The target is an HPt domain-containing protein from Roseibium.

Target sequence: MAQAKRAVSVAAKQAAPPVDLVQLATSTMGNRDLELQILQMFRTQSRDMLARLSRESDPGARKDLAHTLKGSARALGAAGVASACQSIEDALNRGEEPPLAALAQAVDEATVYIDSLVS

Starting nanobody, numbered sequentially along the chain: QVQLVESGGGLVQAGGSLRLSCAASGSIASFNALGWYRQAPGKQRELVAVILKRGVTFYADSVEGRSTISSDNAKNTVYLQLSSLKPEDTAVYYCNARRRSEDDPGVGYDYWGQGTQVTVSS

A model of the two together, with the target as the first chain:
Amino acid sequence: MAQAKRAVSVAAKQAAPPVDLVQLATSTMGNRDLELQILQMFRTQSRDMLARLSRESDPGARKDLAHTLKGSARALGAAGVASACQSIEDALNRGEEPPLAALAQAVDEATVYIDSLVS
Amino acid sequence: QVQLVESGGGLVQAGGSLRLSCAASGSIASFNALGWYRQAPGKQRELVAVILKRGVTFYADSVEGRSTISSDNAKNTVYLQLSSLKPEDTAVYYCNARRRSEDDPGVGYDYWGQGTQVTVSS
Repeated sequence: MAQAKRAVSVAAKQAAPPVDLVQLATSTMGNRDLELQILQMFRTQSRDMLARLSRESDPGARKDLAHTLKGSARALGAAGVASACQSIEDALNRGEEPPLAALAQAVDEATVYIDSLVS
Repeated sequence: QVQLVESGGGLVQAGGSLRLSCAASGSIASFNALGWYRQAPGKQRELVAVILKRGVTFYADSVEGRSTISSDNAKNTVYLQLSSLKPEDTAVYYCNARRRSEDDPGVGYDYWGQGTQVTVSS
């Protein structure tokens, strides 16, 4: 019972879309045109910030980039991107190599999803 | 009802900078989204920049890297700083504010300013 409930919860969480449209609607007051425009802007910004994170060598500057992207992702319900940014911040706080591949995957998944909504 | 009044437009040389201001007649802290739109002659109005509740900002690709939207709750004013201006930035710029309908939960209303002309000469 507990194992089946836990497995179902994990599967449902992983099956959730990369952008939570209910959360997005809350942030935009349900205006569909604004939602789509913000999603396009987020796609561009998230790819840019990932590239900057990959190039940046200063741990403090890397934390700032991750923190900023995390905030934008949370506002739009991009939980996978936000979670990957949190993991990067946590790794940098421990002086460890941040898991950039996980962020790249999360950004790619969000981007593909956004492309399907705006095209 | 809230009134929005834009200012700071004008004629500027390419490569120059402008700061647009949008003064609101009431508290801007009550709005869920504050934004700047622009409309060039014969074109559709387009979103330039938006600031959401809690300060998260987004920018159109055409101004990314050379624009900053901000707000000052004490002055009930929203700003758009544009730099490295190009002739393509020539447009009427409009301030927009969005918030929840008082009568219908879940329905949002838009408030628009009258616009300020920006002309960028090459």

Every structure and outcome here is a model prediction, and experiments might tell a different story.

## Round 1: Val56Tyr

We begin in the nanobody's CDR2 with Val56Tyr, which underperforms badly in silico. In the parent, this valine rests against Ser72 and Ala75, two small residues on a target helix. With tyrosine, the model cannot place the binder reliably, so we have no new contacts to read. A reasonable guess is that the long ring does not fit where valine sits close to the helix. We keep the parent.

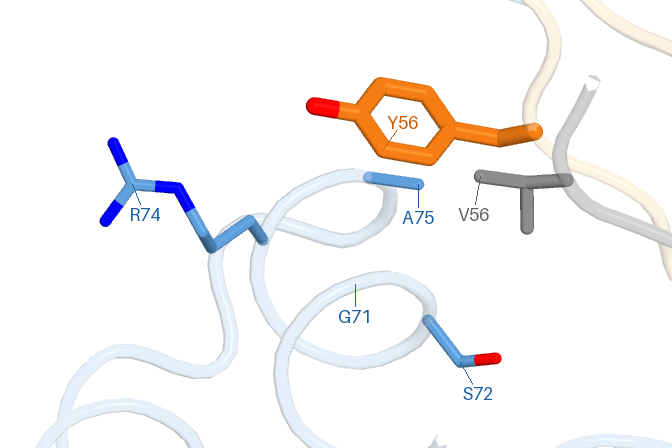
Val56Tyr beside the target's Gly71, Ser72, Arg74 and Ala75, with the old side chain in gray, the new one in orange and target residues in blue. Each close-up shows one of several predicted models, with close polar atoms joined by dashes; the text goes by what most predictions agree on, which may be fewer bonds.

## Round 2: Gly106Ala

Gly106Ala, in CDR3, leaves predicted affinity about where it was. Neither glycine nor alanine holds a lasting contact with the target, so the added methyl group has nothing to work against. The binder's Arg98 does settle onto the target's Met29, but without a clear benefit, and the parent stays.

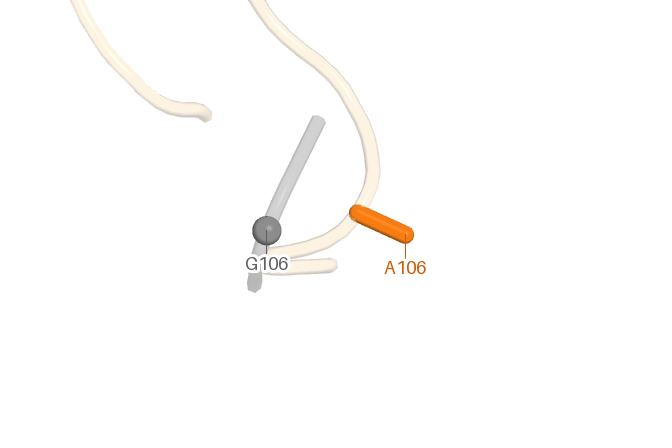
Gly106Ala with the old binder laid onto the new pose, and no target residue near enough to draw.

## Round 3: Gly106Tyr

At the same position, Gly106Tyr performs on a par with the parent in silico. Where glycine had no steady partner, the tyrosine just grazes the target's Met29, and the binder's Val56 adds a contact with the target's Gly71. Position 106 seems to have room for a large ring but little surface to bury it against. The change is not kept.

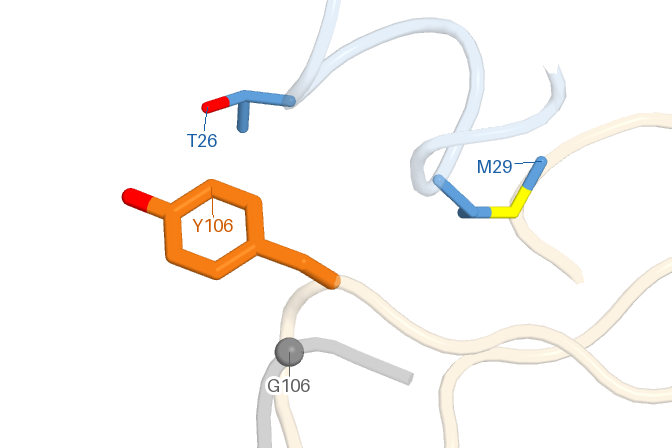
Gly106Tyr with the target's Thr26 and Met29.

## Round 4: Leu52Gly + Phe58Tyr

With Leu52Gly + Phe58Tyr, both in CDR2, predicted affinity decreases sharply. The parent's Leu52 lightly brushes the target's Ser27, Ile38 and Ala75. Its Phe58 is much more involved, nestling among the target's Ile38, Met41, Phe42, Ser72 and Leu76, a largely hydrophobic patch.

The variant has no dependable pose. One change removes a nonpolar side chain and the other brings a hydroxyl into greasy surroundings. Either could hurt, and this round cannot separate them. We discard the pair.

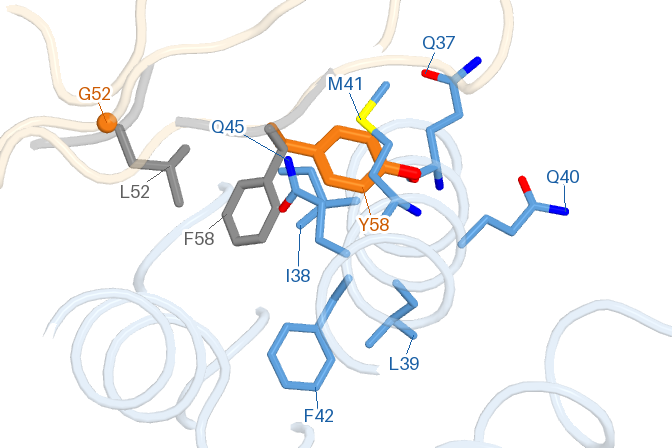
Leu52Gly + Phe58Tyr laid onto the parent's pose, with target residues including Ile38, Met41, Phe42 and Gln45.

## Round 5: Leu52Lys + Arg100Ser

Leu52Lys + Arg100Ser, in CDR2 and CDR3, underperforms by a wide margin in silico. The parent's Arg100 lies against Met29 in a target loop, while Leu52 skims the surface near the target's Ile38. Again the variant's position on the target is uncertain. Lysine may bring a charge where a nonpolar group is preferred, and serine may be too short to cover the methionine, but we cannot say which matters. Neither is carried forward.

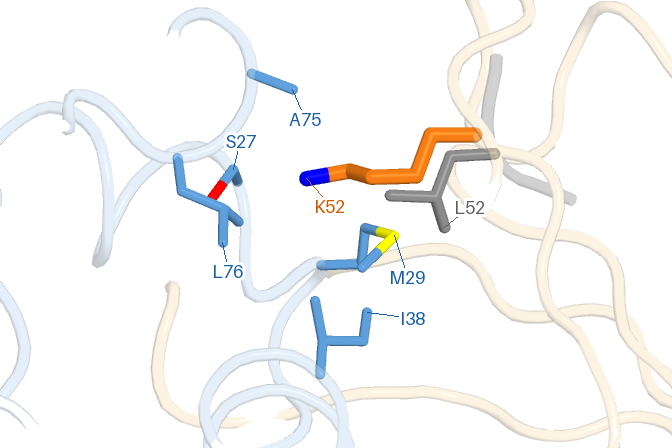
Leu52Lys with the target's Ser27, Met29, Ile38, Ala75 and Leu76.

## Round 6: Asn32Gln + Glu102Arg

Next comes Asn32Gln + Glu102Arg, in CDR1 and CDR3, and predicted affinity hardly moves. Glutamine leans on the target's Met29 just as asparagine did. Position 102 has no stable target contact with either charge, which probably explains why the reversal is tolerated. The parent remains.

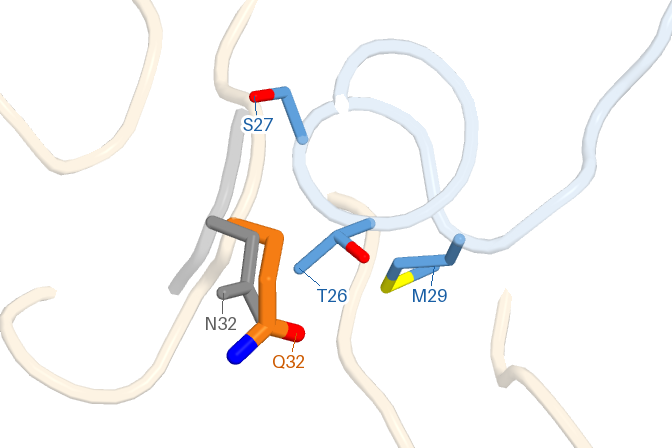
Asn32Gln with the target's Thr26, Ser27 and Met29.

## Round 7: Gly108Val

Gly108Val, in CDR3, clearly outperforms the parent in silico. Glycine made only glancing contact with the target's Met29, whereas valine sits firmly against it. A branched hydrocarbon suits methionine's flexible, nonpolar side chain, and it may also steady the binder's loop.

Two more contacts appear: the binder's Arg98 meets Met29, and its Tyr59 forms a backbone hydrogen bond to the target's Gln45. The Arg98 contact came without benefit in round 2, so it is unlikely to explain the gain alone. This variant becomes the parent.

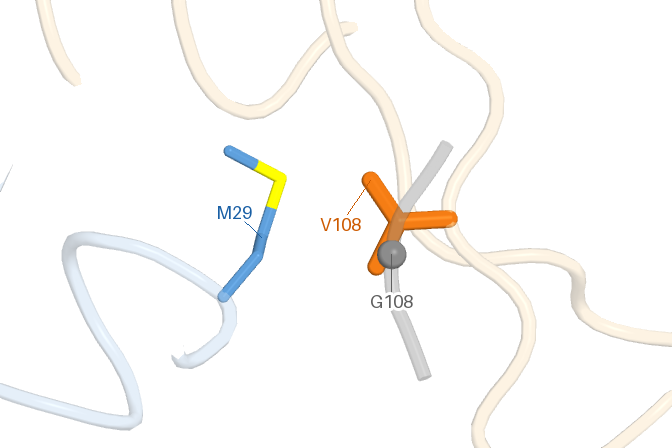
Gly108Val beside the target's Met29.

## Round 8: Tyr59Pro + Arg100Gln

For Tyr59Pro + Arg100Gln, in CDR2 and CDR3, we see a large decrease in predicted affinity. The backbone hydrogen bond from position 59 to the target's Gln45 disappears, leaving proline in faint contact with that residue and the target's Met41. Gln100 still lies against the target's Met29, as arginine did.

Proline is the natural suspect, since it lacks a backbone NH and constrains the chain right next to the binder's Phe58. Without the single changes, though, that remains an inference. Both are dropped.

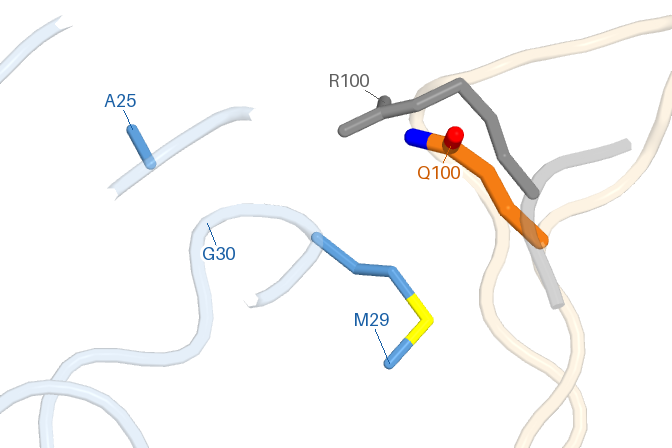
Arg100Gln with the target's Ala25, Met29 and Gly30.

## Round 9: Asp103Ala

Asp103Ala, in CDR3, matches the parent in silico, near enough. Neither side chain engages the target consistently. As with its neighbour at 102, the negative charge here appears dispensable, but removing it earns nothing, so the aspartate stays.

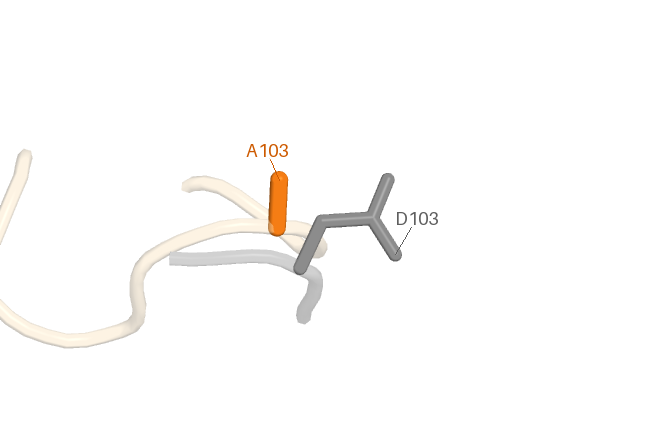
Asp103Ala, with no target residue within drawing range.

## Round 10: Phe58Tyr

Now we take Phe58Tyr on its own, and predicted affinity decreases steeply. Tyrosine keeps the ring's contacts with the target's Ile38, Met41, Phe42, Ser72 and Leu76, and even adds a hydrogen bond to the backbone of Ser72. Meanwhile, the binder's Tyr59 loses its bond to the target's Gln45.

So a new hydrogen bond is not automatically a gain. The site appears fitted to a plain phenyl ring, and burying the hydroxyl may cost more than the bond repays, or nudge the adjoining backbone out of place. We keep phenylalanine.

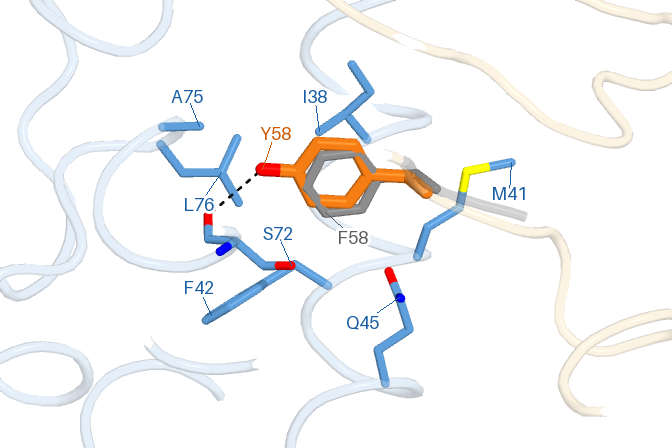
Phe58Tyr among the target's Ile38, Met41, Phe42, Gln45, Ser72, Ala75 and Leu76.

## Round 11: Leu52His

Leu52His, in CDR2, underperforms heavily in silico. In the current parent, Leu52 presses against the target's Ile38, one aliphatic side chain on another. With histidine, the model finds no convincing placement for the binder. A flat, polar ring is probably a poor substitute for leucine here. That reading also fits the glycine and lysine variants, which gave up the same nonpolar group, though each came with a second change. Leucine stays.

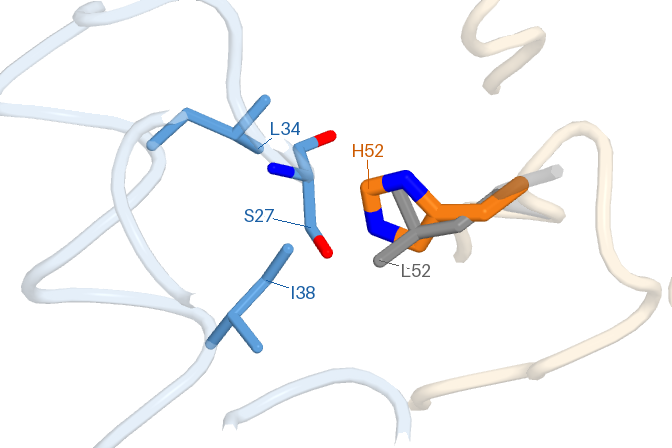
Leu52His laid onto the parent's pose, with the target's Ser27, Leu34 and Ile38.

## Round 12: Arg54Asn + Phe58Tyr

Predicted affinity falls far below the parent's with Arg54Asn + Phe58Tyr, both in CDR2. Arg54 had no steady target contact, and asparagine only brushes the target's Ala75. Tyr58 again fills the hydrophobic patch and bonds to the backbone of the target's Ser72, while the binder loses both the Tyr59 bond to Gln45 and the Leu52 contact with Ile38. Phe58Tyr alone was enough for a large loss, so all we learn about asparagine is that it does not rescue it. The parent stands.

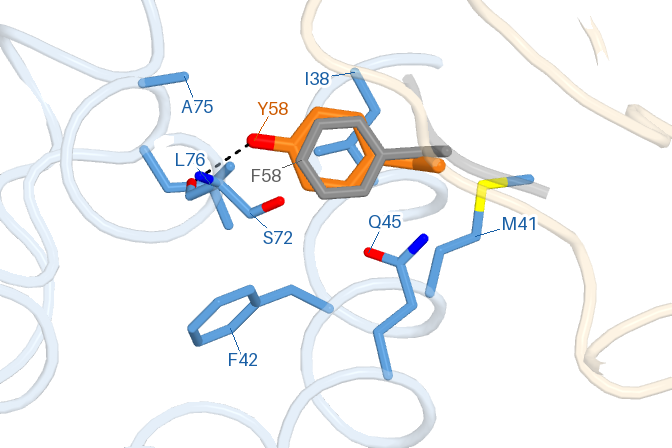
Phe58Tyr, from the paired variant, with the target's Ile38, Met41, Phe42, Gln45, Ser72, Ala75 and Leu76.

## Round 13: Arg54Lys

Arg54Lys makes no real difference to predicted affinity. One long, positive side chain replaces another, and neither holds on to the target. Even within CDR2, a position that stays clear of the interface can accept a conservative swap. We continue with arginine.

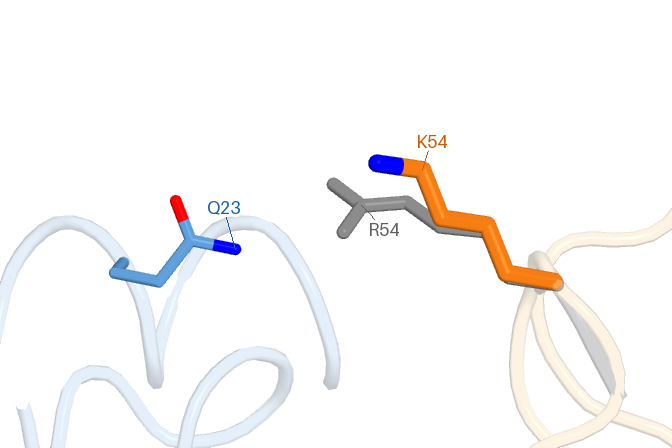
Arg54Lys with the target's Gln23.

## Round 14: Phe58Asn

Phe58Asn severely underperforms the parent in silico. The phenyl ring that spanned five target residues, including Ile38, Phe42 and Leu76, gives way to a short polar amide, and the binder no longer docks with any certainty. Taken with the tyrosine result, this suggests that the site wants both bulk and a wholly nonpolar side chain. The change is rejected.

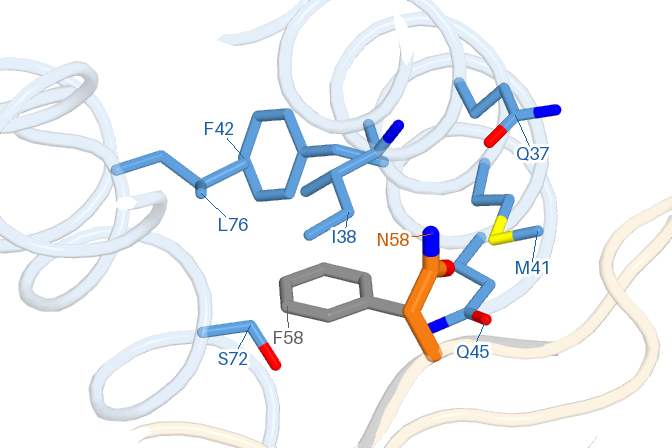
Phe58Asn laid onto the parent's pose, with target residues including Ile38, Met41, Phe42, Ser72 and Leu76.

## Round 15: Ala33Ile + Gly106Ser

With Ala33Ile + Gly106Ser, in CDR1 and CDR3, predicted affinity plainly increases. Alanine scarcely reached the target's Met29, but isoleucine fits against Thr28, Met29 and Leu34, which offer nonpolar surface to a larger hydrocarbon. Ser106, like the glycine before it, has no lasting target contact, and the binder's Arg98 lets go of Met29.

The contacts point to isoleucine, as do the neutral results at 106 earlier. Still, neither change is tested alone, so the credit belongs to the pair. Both go into the new parent.

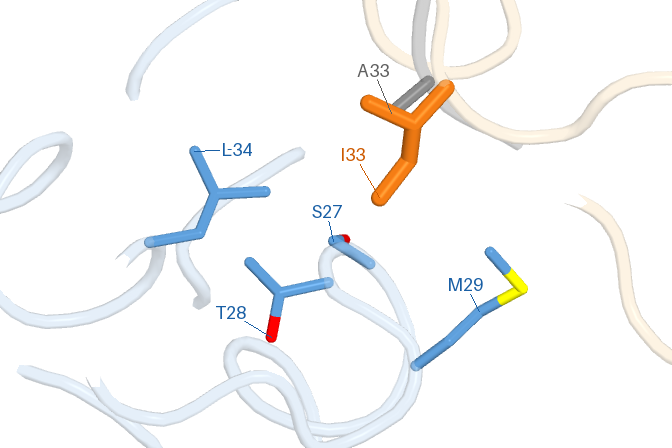
Ala33Ile with the target's Ser27, Thr28, Met29 and Leu34.

## Round 16: Thr57Ile

Thr57Ile, in CDR2, comes out roughly level with the parent in silico. Both side chains make only marginal contact with the target's Gln45 and Ser72. Although this position lies between the binder's well-engaged Val56 and Phe58, its side chain probably points elsewhere, so extra hydrophobicity goes unused. Threonine stays.

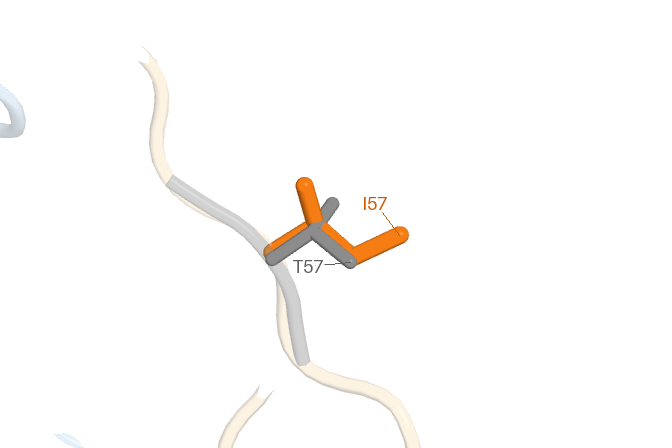
Thr57Ile, with no target residue close enough to show.

## Round 17: Arg99Thr

After Arg99Thr, in CDR3, predicted affinity is essentially unchanged. Arginine and threonine both just skim the target's Met29, and neither length nor charge seems to matter much for so light a touch. We retain the parent.

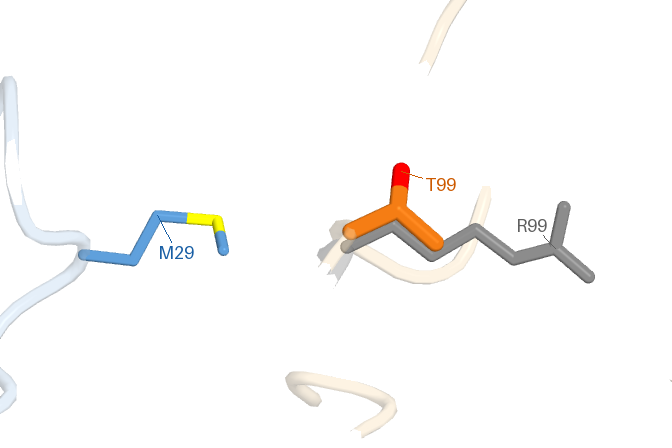
Arg99Thr near the target's Met29.

## What this target wants

The best design is the one from round 15, carrying Ala33Ile + Gly106Ser + Gly108Val. It far outperforms the starting nanobody in silico, and its interface is modelled with confidence.

Final sequence: QVQLVESGGGLVQAGGSLRLSCAASGSIASFNILGWYRQAPGKQRELVAVILKRGVTFYADSVEGRSTISSDNAKNTVYLQLSSLKPEDTAVYYCNARRRSEDDPSVVYDYWGQGTQVTVSS

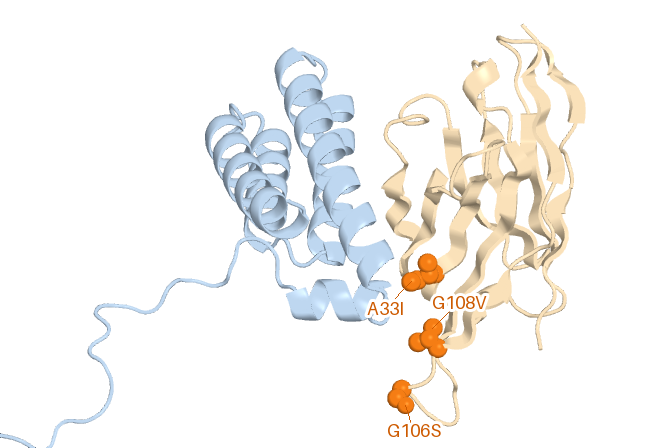
The whole final complex, with the target in pale blue, the binder in pale orange and the side chains that differ from the start as orange spheres.

The predictions favor a binder that covers two largely nonpolar areas. On the target's helices, they favor phenylalanine at binder position 58, set among Ile38, Met41, Phe42, Ser72 and Leu76. Around it belong aliphatic side chains: Leu52 against the target's Ile38, and a compact Val56 against its Gly71, Ser72 and Ala75. The binder's Tyr59 backbone bond to the target's Gln45 also looks worth preserving.

Several other contacts go untested. The binder's Val50 meets the target's Ile38, and framework Leu47 meets Gln37 and Met41. Framework Asp61 hydrogen-bonds to the target's Thr44, while Glu64 sits near the like-charged Asp48.

The second area centres on the target's Met29, where the predictions favor branched hydrophobic residues: valine at binder position 108 and, probably, isoleucine at 33, with Asn32 and Arg100 alongside. The changes tried at 54, 57, 99, 102, 103 and 106, which have little or no target contact, show no clear benefit of their own.

What the predictions suggest avoiding is a bulky ring at 56, the loss of leucine at 52, probably proline at 59, and a polar group at 58, even one that makes a new hydrogen bond.